Biochemist: The target is the delta subunit of ATP synthase from Bacilli, or possibly one domain of it: MNRKYVVARTYGKALFTEAIQLKSVSEIYQEMLQLREVYRQVPDLGDILSDDRLTVYEKVNIVKDLENSFSDTVGKFIHTVYDYGRMNEMPAIIDEFEHLYYEQFGIIVVDVTTAVALNMDQRHDLEERLAIQFHANKVVIRPKINPSIMGGMVIESEHRVIDQSIRNELSEIHAALLK

The starting minibinder has 74 residues: DLRREVRDFRRELRRGGRSPLKLFIAGILLELALQRILESRDGDEDDAELYEEARELKREARRRYEEYIRRRSR

Here is the predicted structure of the unmutated complex.
């Protein structure tokens, strides 16, 4: 068993369970998104806080400022993750929290690739259609643009790849227009 | 008070001698806080101006952090 995987699941679930008990899951999820952005803009953050490039004093001061930037619950969580030397696993911990959040609220994330950007109305309509198809409370689209596809869309989720019938309909229409 | 926080961040950045990583993280979080205000109904033109200033200050802090780490990486 990969210990980093087990650690991320353990810490993420612990925070999620705490968030449920406090009835603060949505607020804590927003804080997890903010913390994820810090790690995205500082991709070395976990390693810098774990290795010897900084003194312990410098690390503690940085972590204290992080703790103070968030709620008491998330601040205490960050403190614990630092004390156990797990700051380089924080992105995976956040990923596990998000996974549990999506499961709790019936949210499915779907990658949608199109040749040109979807406008807001098209995106909203597609989200509604996909929510019905997936029997989900909500679908969140992550848009991707690939001009190399001729038309239609590629729809991907961890659960399945769908919509071959739409692809076929577009192919038939495209062929009719050419001759 | 986000206006005071932007002013304090600007002062810290000008003073130097602070941890470049700490300044960069502070800038990221300040920018995110202002972005949330602008996306809410409470944001105004003063908040938009503060947001742009915070973005500029964050970019400077990022540059210093990247140089600092580059010099320490082997």
């Amino acid at each position: 068993m990969n210990r980093k995987y087990v650690v991320a699941r353990t810490y993420g679930k612990a925070l999620f369970t705490e968030a449920i008990q406090l009835k603060s899951v949505s607020e804590i999820y927003q804080e997890m998104l903010q913390l994820r952005e810090v790690y995205r803009q500082v991709p070395d953050l976990g390693d810098i806080l774990s290795d010897d490039r900084l003194t312990v004093y410098e690390k503690v001061n940085i972590v204290k400022d992080l703790e103070n930037s968030f709620s008491d619950t998330v601040g205490k969580f960050i403190h614990t993750v630092y004390d156990y030397g797990r700051m380089n696993e924080m992105p995976a911990i956040i990923d596990e929290f998000e996974h549990l959040y999506y499961e709790q609220f019936g949210i499915i994330v779907v990658d949608v690739t199109t040749a040109v950007a979807l406008n807001m109305d098209q995106r909203h309509d597609l989200e509604e259609r996909l929510a019905i198809q997936f029997h989900a409370n909500k679908v969140v689209i992550r848009p991707k643009i690939n001009p190399s596809i001729m038309g239609g869309m590629v729809i991907e989720s961890e659960h399945r790849v769908i919509d071959q019938s739409i692809r076929n309909e577009l192919s038939e229409i495209h062929a009719a227009l050419l001759k | 008070d986000l206006r005071r926080e932007v002013r304090d961040f600007r002062r810290e950045l000008r003073r130097g001698g602070r941890s470049p990583l700490k300044l960069f993280i502070a800038g990221i979080l300040l920018e995110l806080a202002l972005q949330r205000i602008l996306e809410s109904r409470d944001g105004d033109e003063d908040d938009a101006e503060l947001y742009e200033e915070a973005r500029e200050l964050k970019r400077e802090a990022r540059r210093r952090y990247e140089e600092y780490i580059r010099r320490r990486s082997r």

Where does it sit?

Structural biologist: Its second and third helices cover a largely helical site. There the target offers hydrophobic residues, including Val38, Val42, Ile48 and Ile62, among polar and charged ones. All the structures and outcomes we discuss are computed, with no binding measurements behind them. Each mutant is compared with the template, the best design so far.

Biochemist: Will the target be bound less tightly with aspartate in place of the binder's Tyr65 and valine in place of Ile69?

Structural biologist: Yes, far less tightly, by prediction. Both original residues lie against target Ile48, and the tyrosine also meets target Val42. The mutant cannot be placed reliably. A charge beside those hydrophobic groups may be costly, but neither substitution is tested alone.

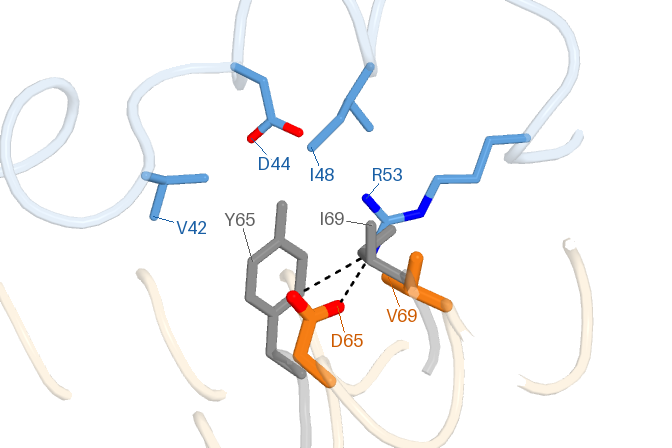
Aspartate in place of Tyr65 and valine in place of Ile69, with old side chains gray, new ones orange, and target Val42, Asp44, Ile48 and Arg53 blue. In every panel, a dashed line is a polar contact in that particular model; a bond that most other predictions lack is treated as absent in the text.

Biochemist: Phenylalanine in place of both Leu29 and Leu32: better, worse or a tie?

Structural biologist: Predicted to be worse. The rings keep the leucines' partners, with position 29 adding target Ser69 and position 32 adding target Val38. However, binder Ile25 loses Val38, so the added bulk may disturb neighboring packing.

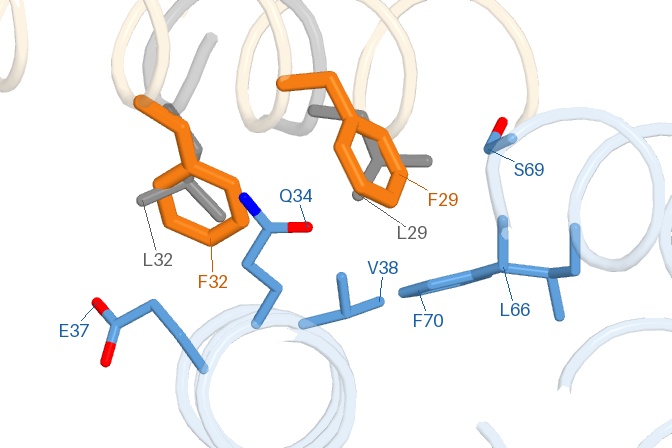
Phenylalanine in place of Leu29 and Leu32, with target Gln34, Glu37, Val38, Ser69 and Phe70.

Biochemist: Does binding stay intact with lysine in place of Arg18?

Structural biologist: Yes, predicted binding is about the same. Neither side chain makes a lasting target contact from this loop, and the positive charge is preserved. The template keeps arginine.

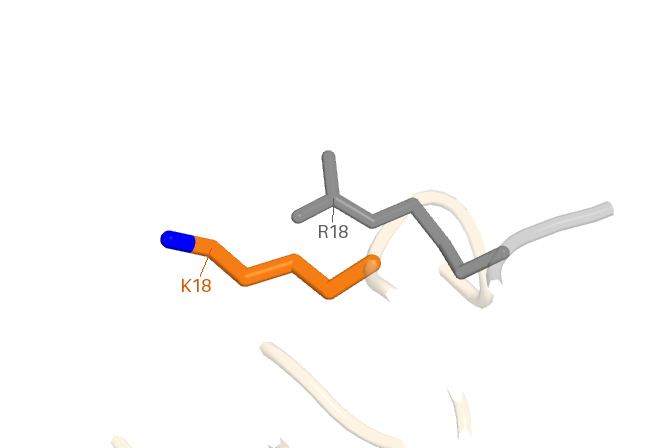
Lysine in place of Arg18, with no target residue close enough to draw.

Biochemist: Imagine the template with only leucine in place of Arg36. How would affinity compare?

Structural biologist: Computed affinity is lower. This second-helix arginine only grazes target Gln34, and leucine has no regular partner. So small a change in contact does not readily explain the loss.

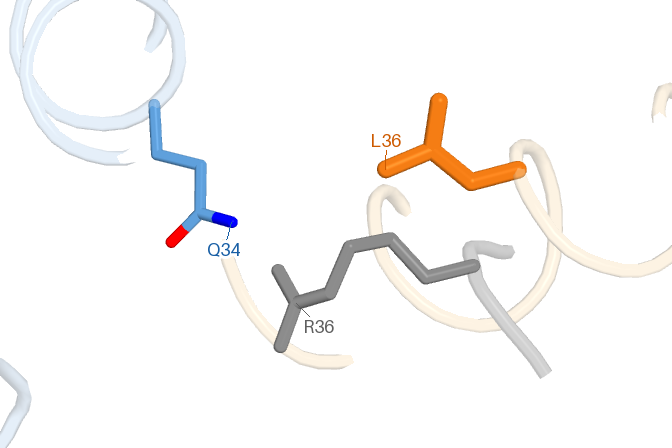
Leucine in place of Arg36, with target Gln34.

Biochemist: What does asparagine in place of Glu31 do to binding?

Structural biologist: Nothing notable in the prediction. The glutamate, also on the second helix, brushes target Gln41. Asparagine gives up that touch, which appears dispensable, and the template is unchanged.

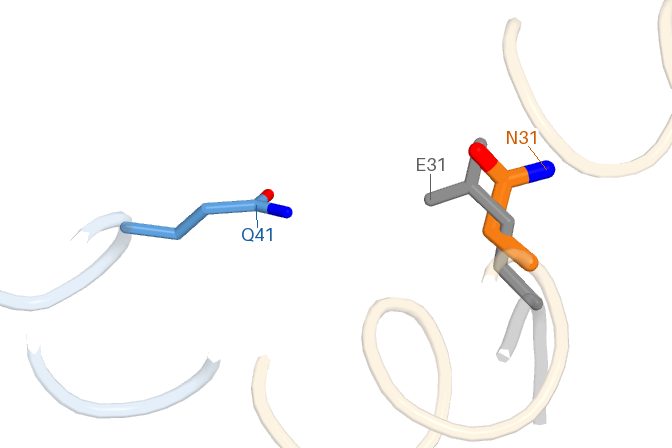
Asparagine in place of Glu31, with target Gln41.

Biochemist: How would binding shift with tryptophan in place of Ile28?

Structural biologist: It is expected to weaken greatly. Isoleucine nestles against target Val38 and Gln41 from the second helix, while the mutant finds no dependable binding arrangement. There is probably too little room for the double ring.

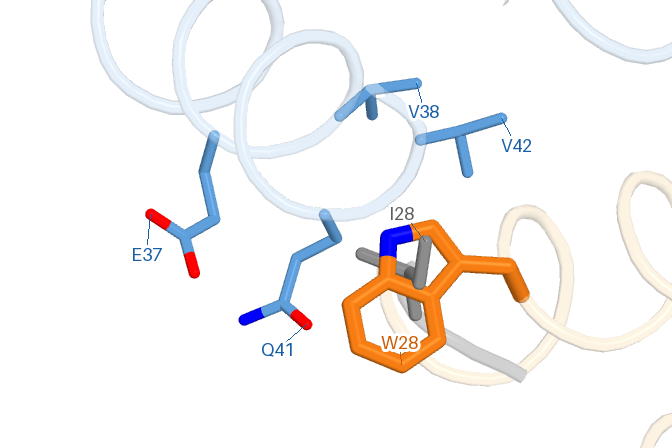
Tryptophan in place of Ile28, with target Glu37, Val38, Gln41 and Val42.

Biochemist: Will the target be held less tightly with lysine in place of both Ala33 and Ile69?

Structural biologist: No, more tightly in the model, and this mutant becomes the template. On the third helix, position 69 trades packing against target Ile48 for a salt bridge with target Asp44, while binder Tyr68 leaves target Leu54. Position 33 has no consistent contact before or after. The new charge pair is a plausible cause, although the substitutions are not separated.

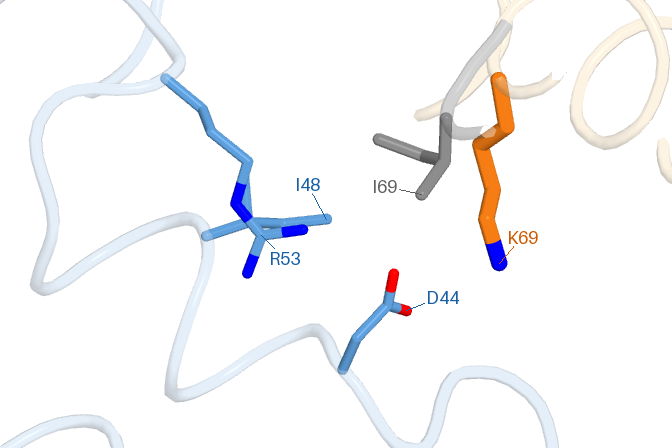
Lysine in place of Ile69, with target Asp44, Ile48 and Arg53.

Biochemist: Would you call leucine in place of Phe24 better, worse or a tie?

Structural biologist: Worse, as modelled. The second-helix ring spans target Gln41 and Val42, whereas leucine reaches only Val42. Binder Arg62 gains hydrogen bonds to Gln41, but binder Arg72 loses its bond to the backbone of target Arg53. The broad ring seems to cover this patch better.

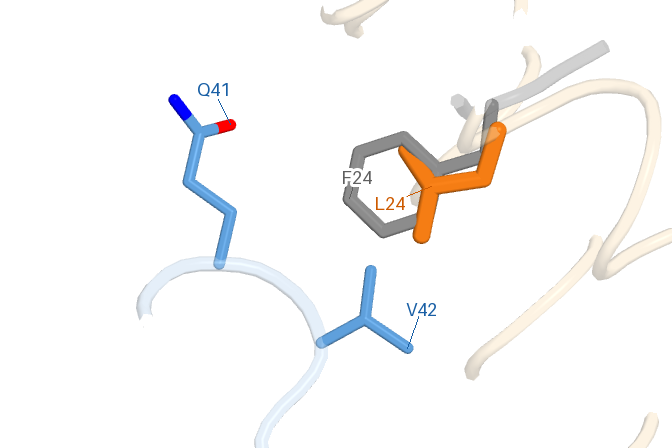
Leucine in place of Phe24, with target Gln41 and Val42.

Biochemist: Does binding stay intact with alanine in place of Leu29 and tyrosine in place of Arg72?

Structural biologist: No, it is predicted to weaken sharply. Alanine gives up leucine's packing against target Val38 and merely skims target Gln34. Tyrosine rests on target Leu54 instead of bonding to the Arg53 backbone. Binder Ile25 gains target Leu66, and binder Lys22 loses target Ile62. Either substitution could contribute.

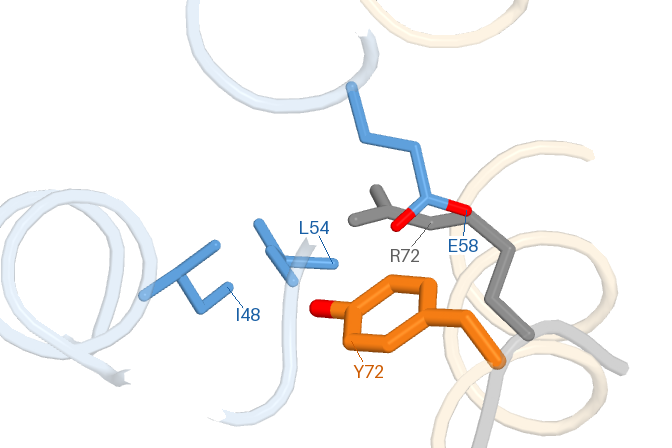
Tyrosine in place of Arg72, the old binder overlaid on the new pose, with target Ile48, Leu54 and Glu58.

Biochemist: Picture alanine in place of both Glu5 and Leu21. How would affinity compare?

Structural biologist: Predicted affinity is lower. Position 5, on the first helix, has no stable target contact either way. On the second helix, Leu21 spans target Ile48 and Ile62, but alanine retains only Ile48. That loss may outweigh new contacts from binder Lys22 to target Asn61 and from binder Leu29 to target Ser69 and Phe70, though position 5 could also matter.

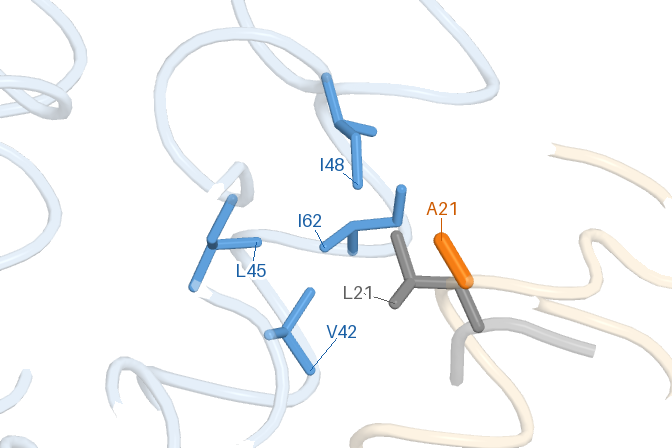
Alanine in place of Leu21, with target Val42, Leu45, Ile48 and Ile62.

Biochemist: What does tryptophan in place of Leu21 do?

Structural biologist: It greatly weakens modelled binding. Tryptophan still meets target Ile48 and Ile62, while binder Lys22 loses Ile62 and binder Leu29 gains target Phe70. These shifts hardly explain so large a drop. Taken with the alanine mutant, the result suggests a space suited to a medium-sized side chain.

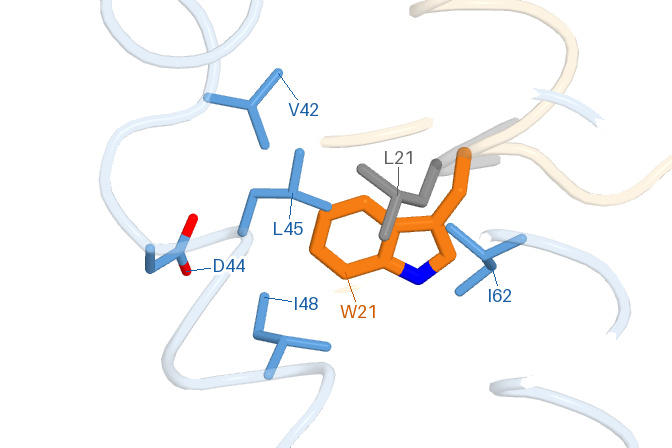
Tryptophan in place of Leu21, with target Val42, Leu45, Ile48 and Ile62.

Biochemist: How would binding shift with serine in place of Asp1?

Structural biologist: No real shift is expected. Neither residue engages the target consistently from the chain's tip. Binder Arg36 picks up target Gln30 without evident benefit, so the template stands.

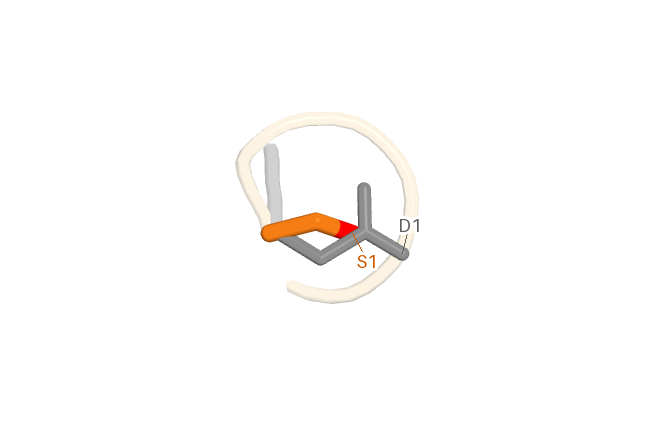
Serine in place of Asp1, with no target residue near enough to show.

Biochemist: Will the target be bound less tightly with arginine in place of Lys58 and tyrosine in place of Arg72?

Structural biologist: No, about equally tightly by prediction, and neither is kept. Both third-helix positions lose hydrogen bonds: position 58 now only brushes target Gln41, and tyrosine leans on target Arg53 instead of bonding to its backbone. Tolerance of tyrosine here hints that shortening Leu29 is the greater problem in the earlier pairing.

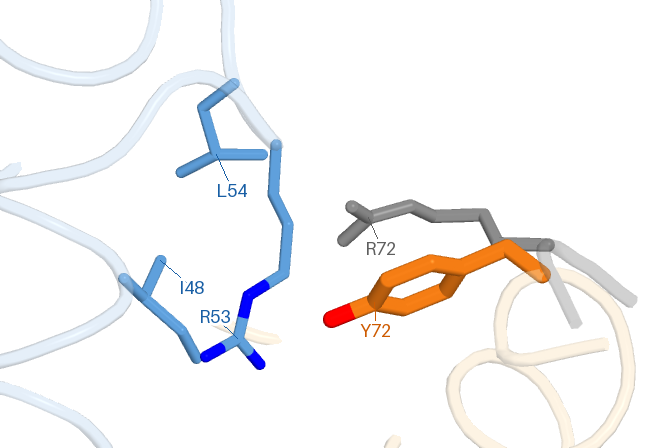
Tyrosine in place of Arg72, with target Ile48, Arg53 and Leu54.

Biochemist: Lysine in place of Leu32 and phenylalanine in place of Tyr65: better, worse or a tie?

Structural biologist: Computed to be worse. Lysine keeps target Glu37 but loses Gln34. Phenylalanine keeps target Val42 and adds Ile48, but lacks the hydroxyl for the template's hydrogen bond to target Asp44. Binder Leu21 and Ile28 gain packing, while binder Lys22 loses target Ile62. The cost cannot be assigned to one substitution.

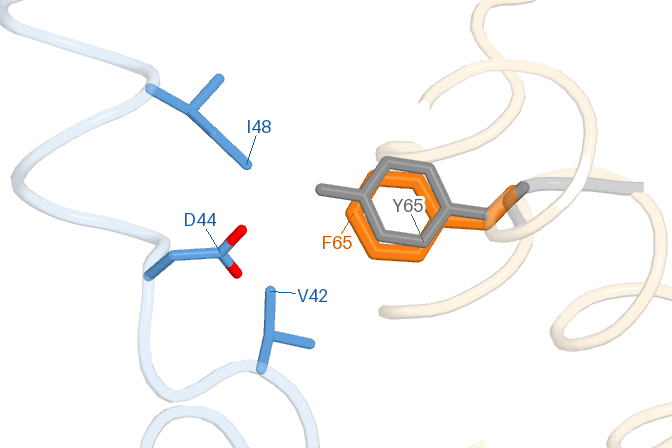
Phenylalanine in place of Tyr65, with target Val42, Asp44 and Ile48.

Biochemist: Does binding survive tyrosine in place of Phe24 and glutamine in place of Ile28 intact?

Structural biologist: No, predicted binding falls steeply. The original pair covers target Val38, Gln41 and Val42, and the mutant has no trustworthy placement. Both substitutions add polar groups, which may be costly to bury against the valines.

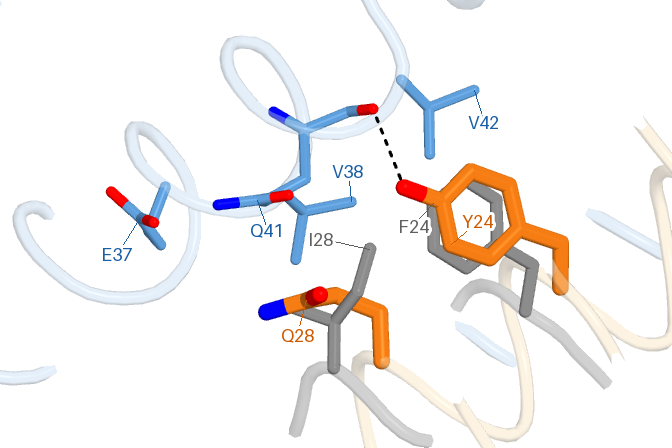
Tyrosine in place of Phe24 and glutamine in place of Ile28, with target Glu37, Val38, Gln41 and Val42.

Biochemist: Suppose the only difference is arginine in place of Lys22. How would affinity compare?

Structural biologist: Predicted affinity is higher, and this becomes the template. From the second helix, arginine keeps the salt bridge to target Asp65 and the contact with Ile62, while its other packing moves from Asp65 to target Asn61. Binder Leu21 gains target Val42 as binder Tyr65 loses it, and binder Leu29 gains target Phe70. The longer side chain may pair the charges while letting the helix settle better.

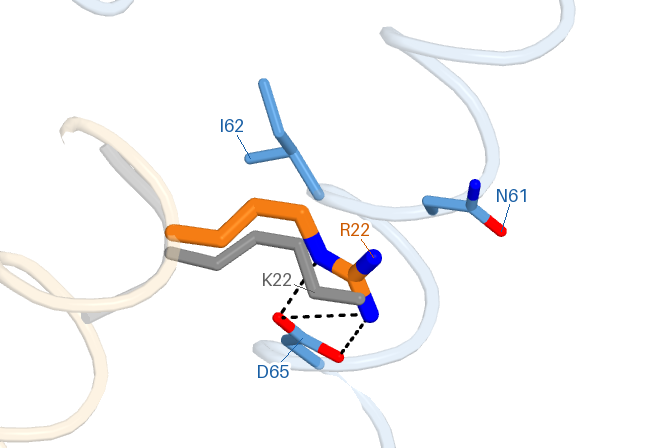
Arginine in place of Lys22, with target Asn61, Ile62 and Asp65.

Biochemist: How would binding shift with alanine in place of Asp46?

Structural biologist: The prediction is essentially unchanged. Neither residue has a persistent target partner at this third-helix position, and aspartate stays.

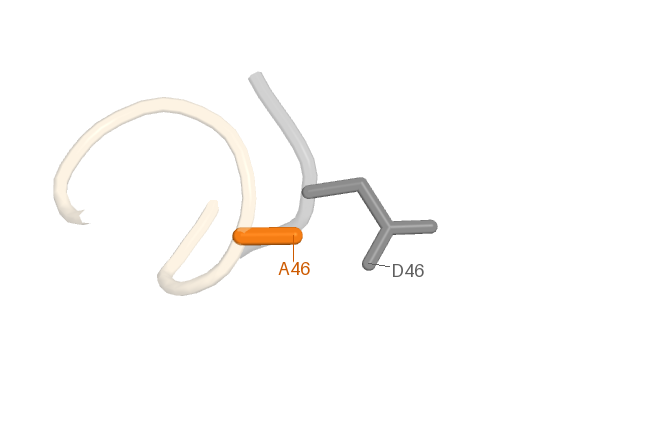
Alanine in place of Asp46, with no target residue close enough to draw.

Biochemist: Which design is best overall?

Structural biologist: The one with arginine in place of Lys22 and lysine in place of both Ala33 and Ile69: DLRREVRDFRRELRRGGRSPLRLFIAGILLELKLQRILESRDGDEDDAELYEEARELKREARRRYEEYKRRRSR

It is predicted to bind far better than the starting design, with a confidently modelled interface. In this complex, binder Arg18 also forms a salt bridge with target Asp65.

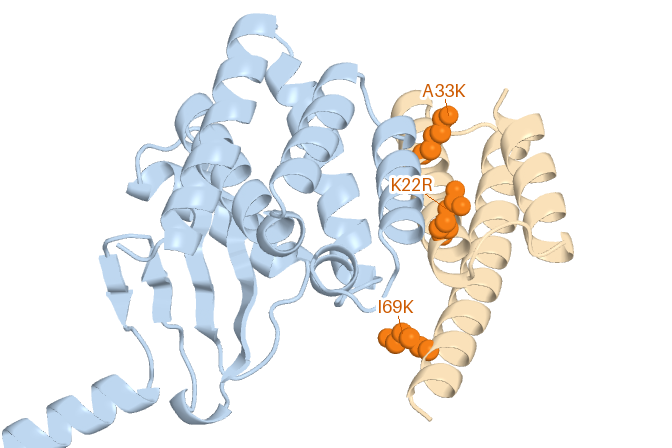
The final complex, with the target pale blue, the binder pale orange and side chains that differ from the start as orange spheres.

Biochemist: So what does this target want from a binder?

Structural biologist: The predictions favor a closely fitted hydrophobic face on the second helix. That means leucine at 21 against target Val42, Ile48 and Ile62, phenylalanine at 24 over target Gln41 and Val42, binder Ile25, Ile28 and Leu29 around target Val38, and leucine at 32 beside target Gln34 and Glu37.

Around that face, they favor positive charges opposite the target's aspartates: arginine at 22 for Asp65 and, with less direct evidence, lysine at 69 for Asp44. Binder Tyr65 and Arg36 seem worth keeping, whereas the hydrogen bonds from positions 58 and 72 appear replaceable. On the hydrophobic face itself, the predictions argue against smaller side chains, added polarity and extra bulk, especially tryptophan at 21 or 28.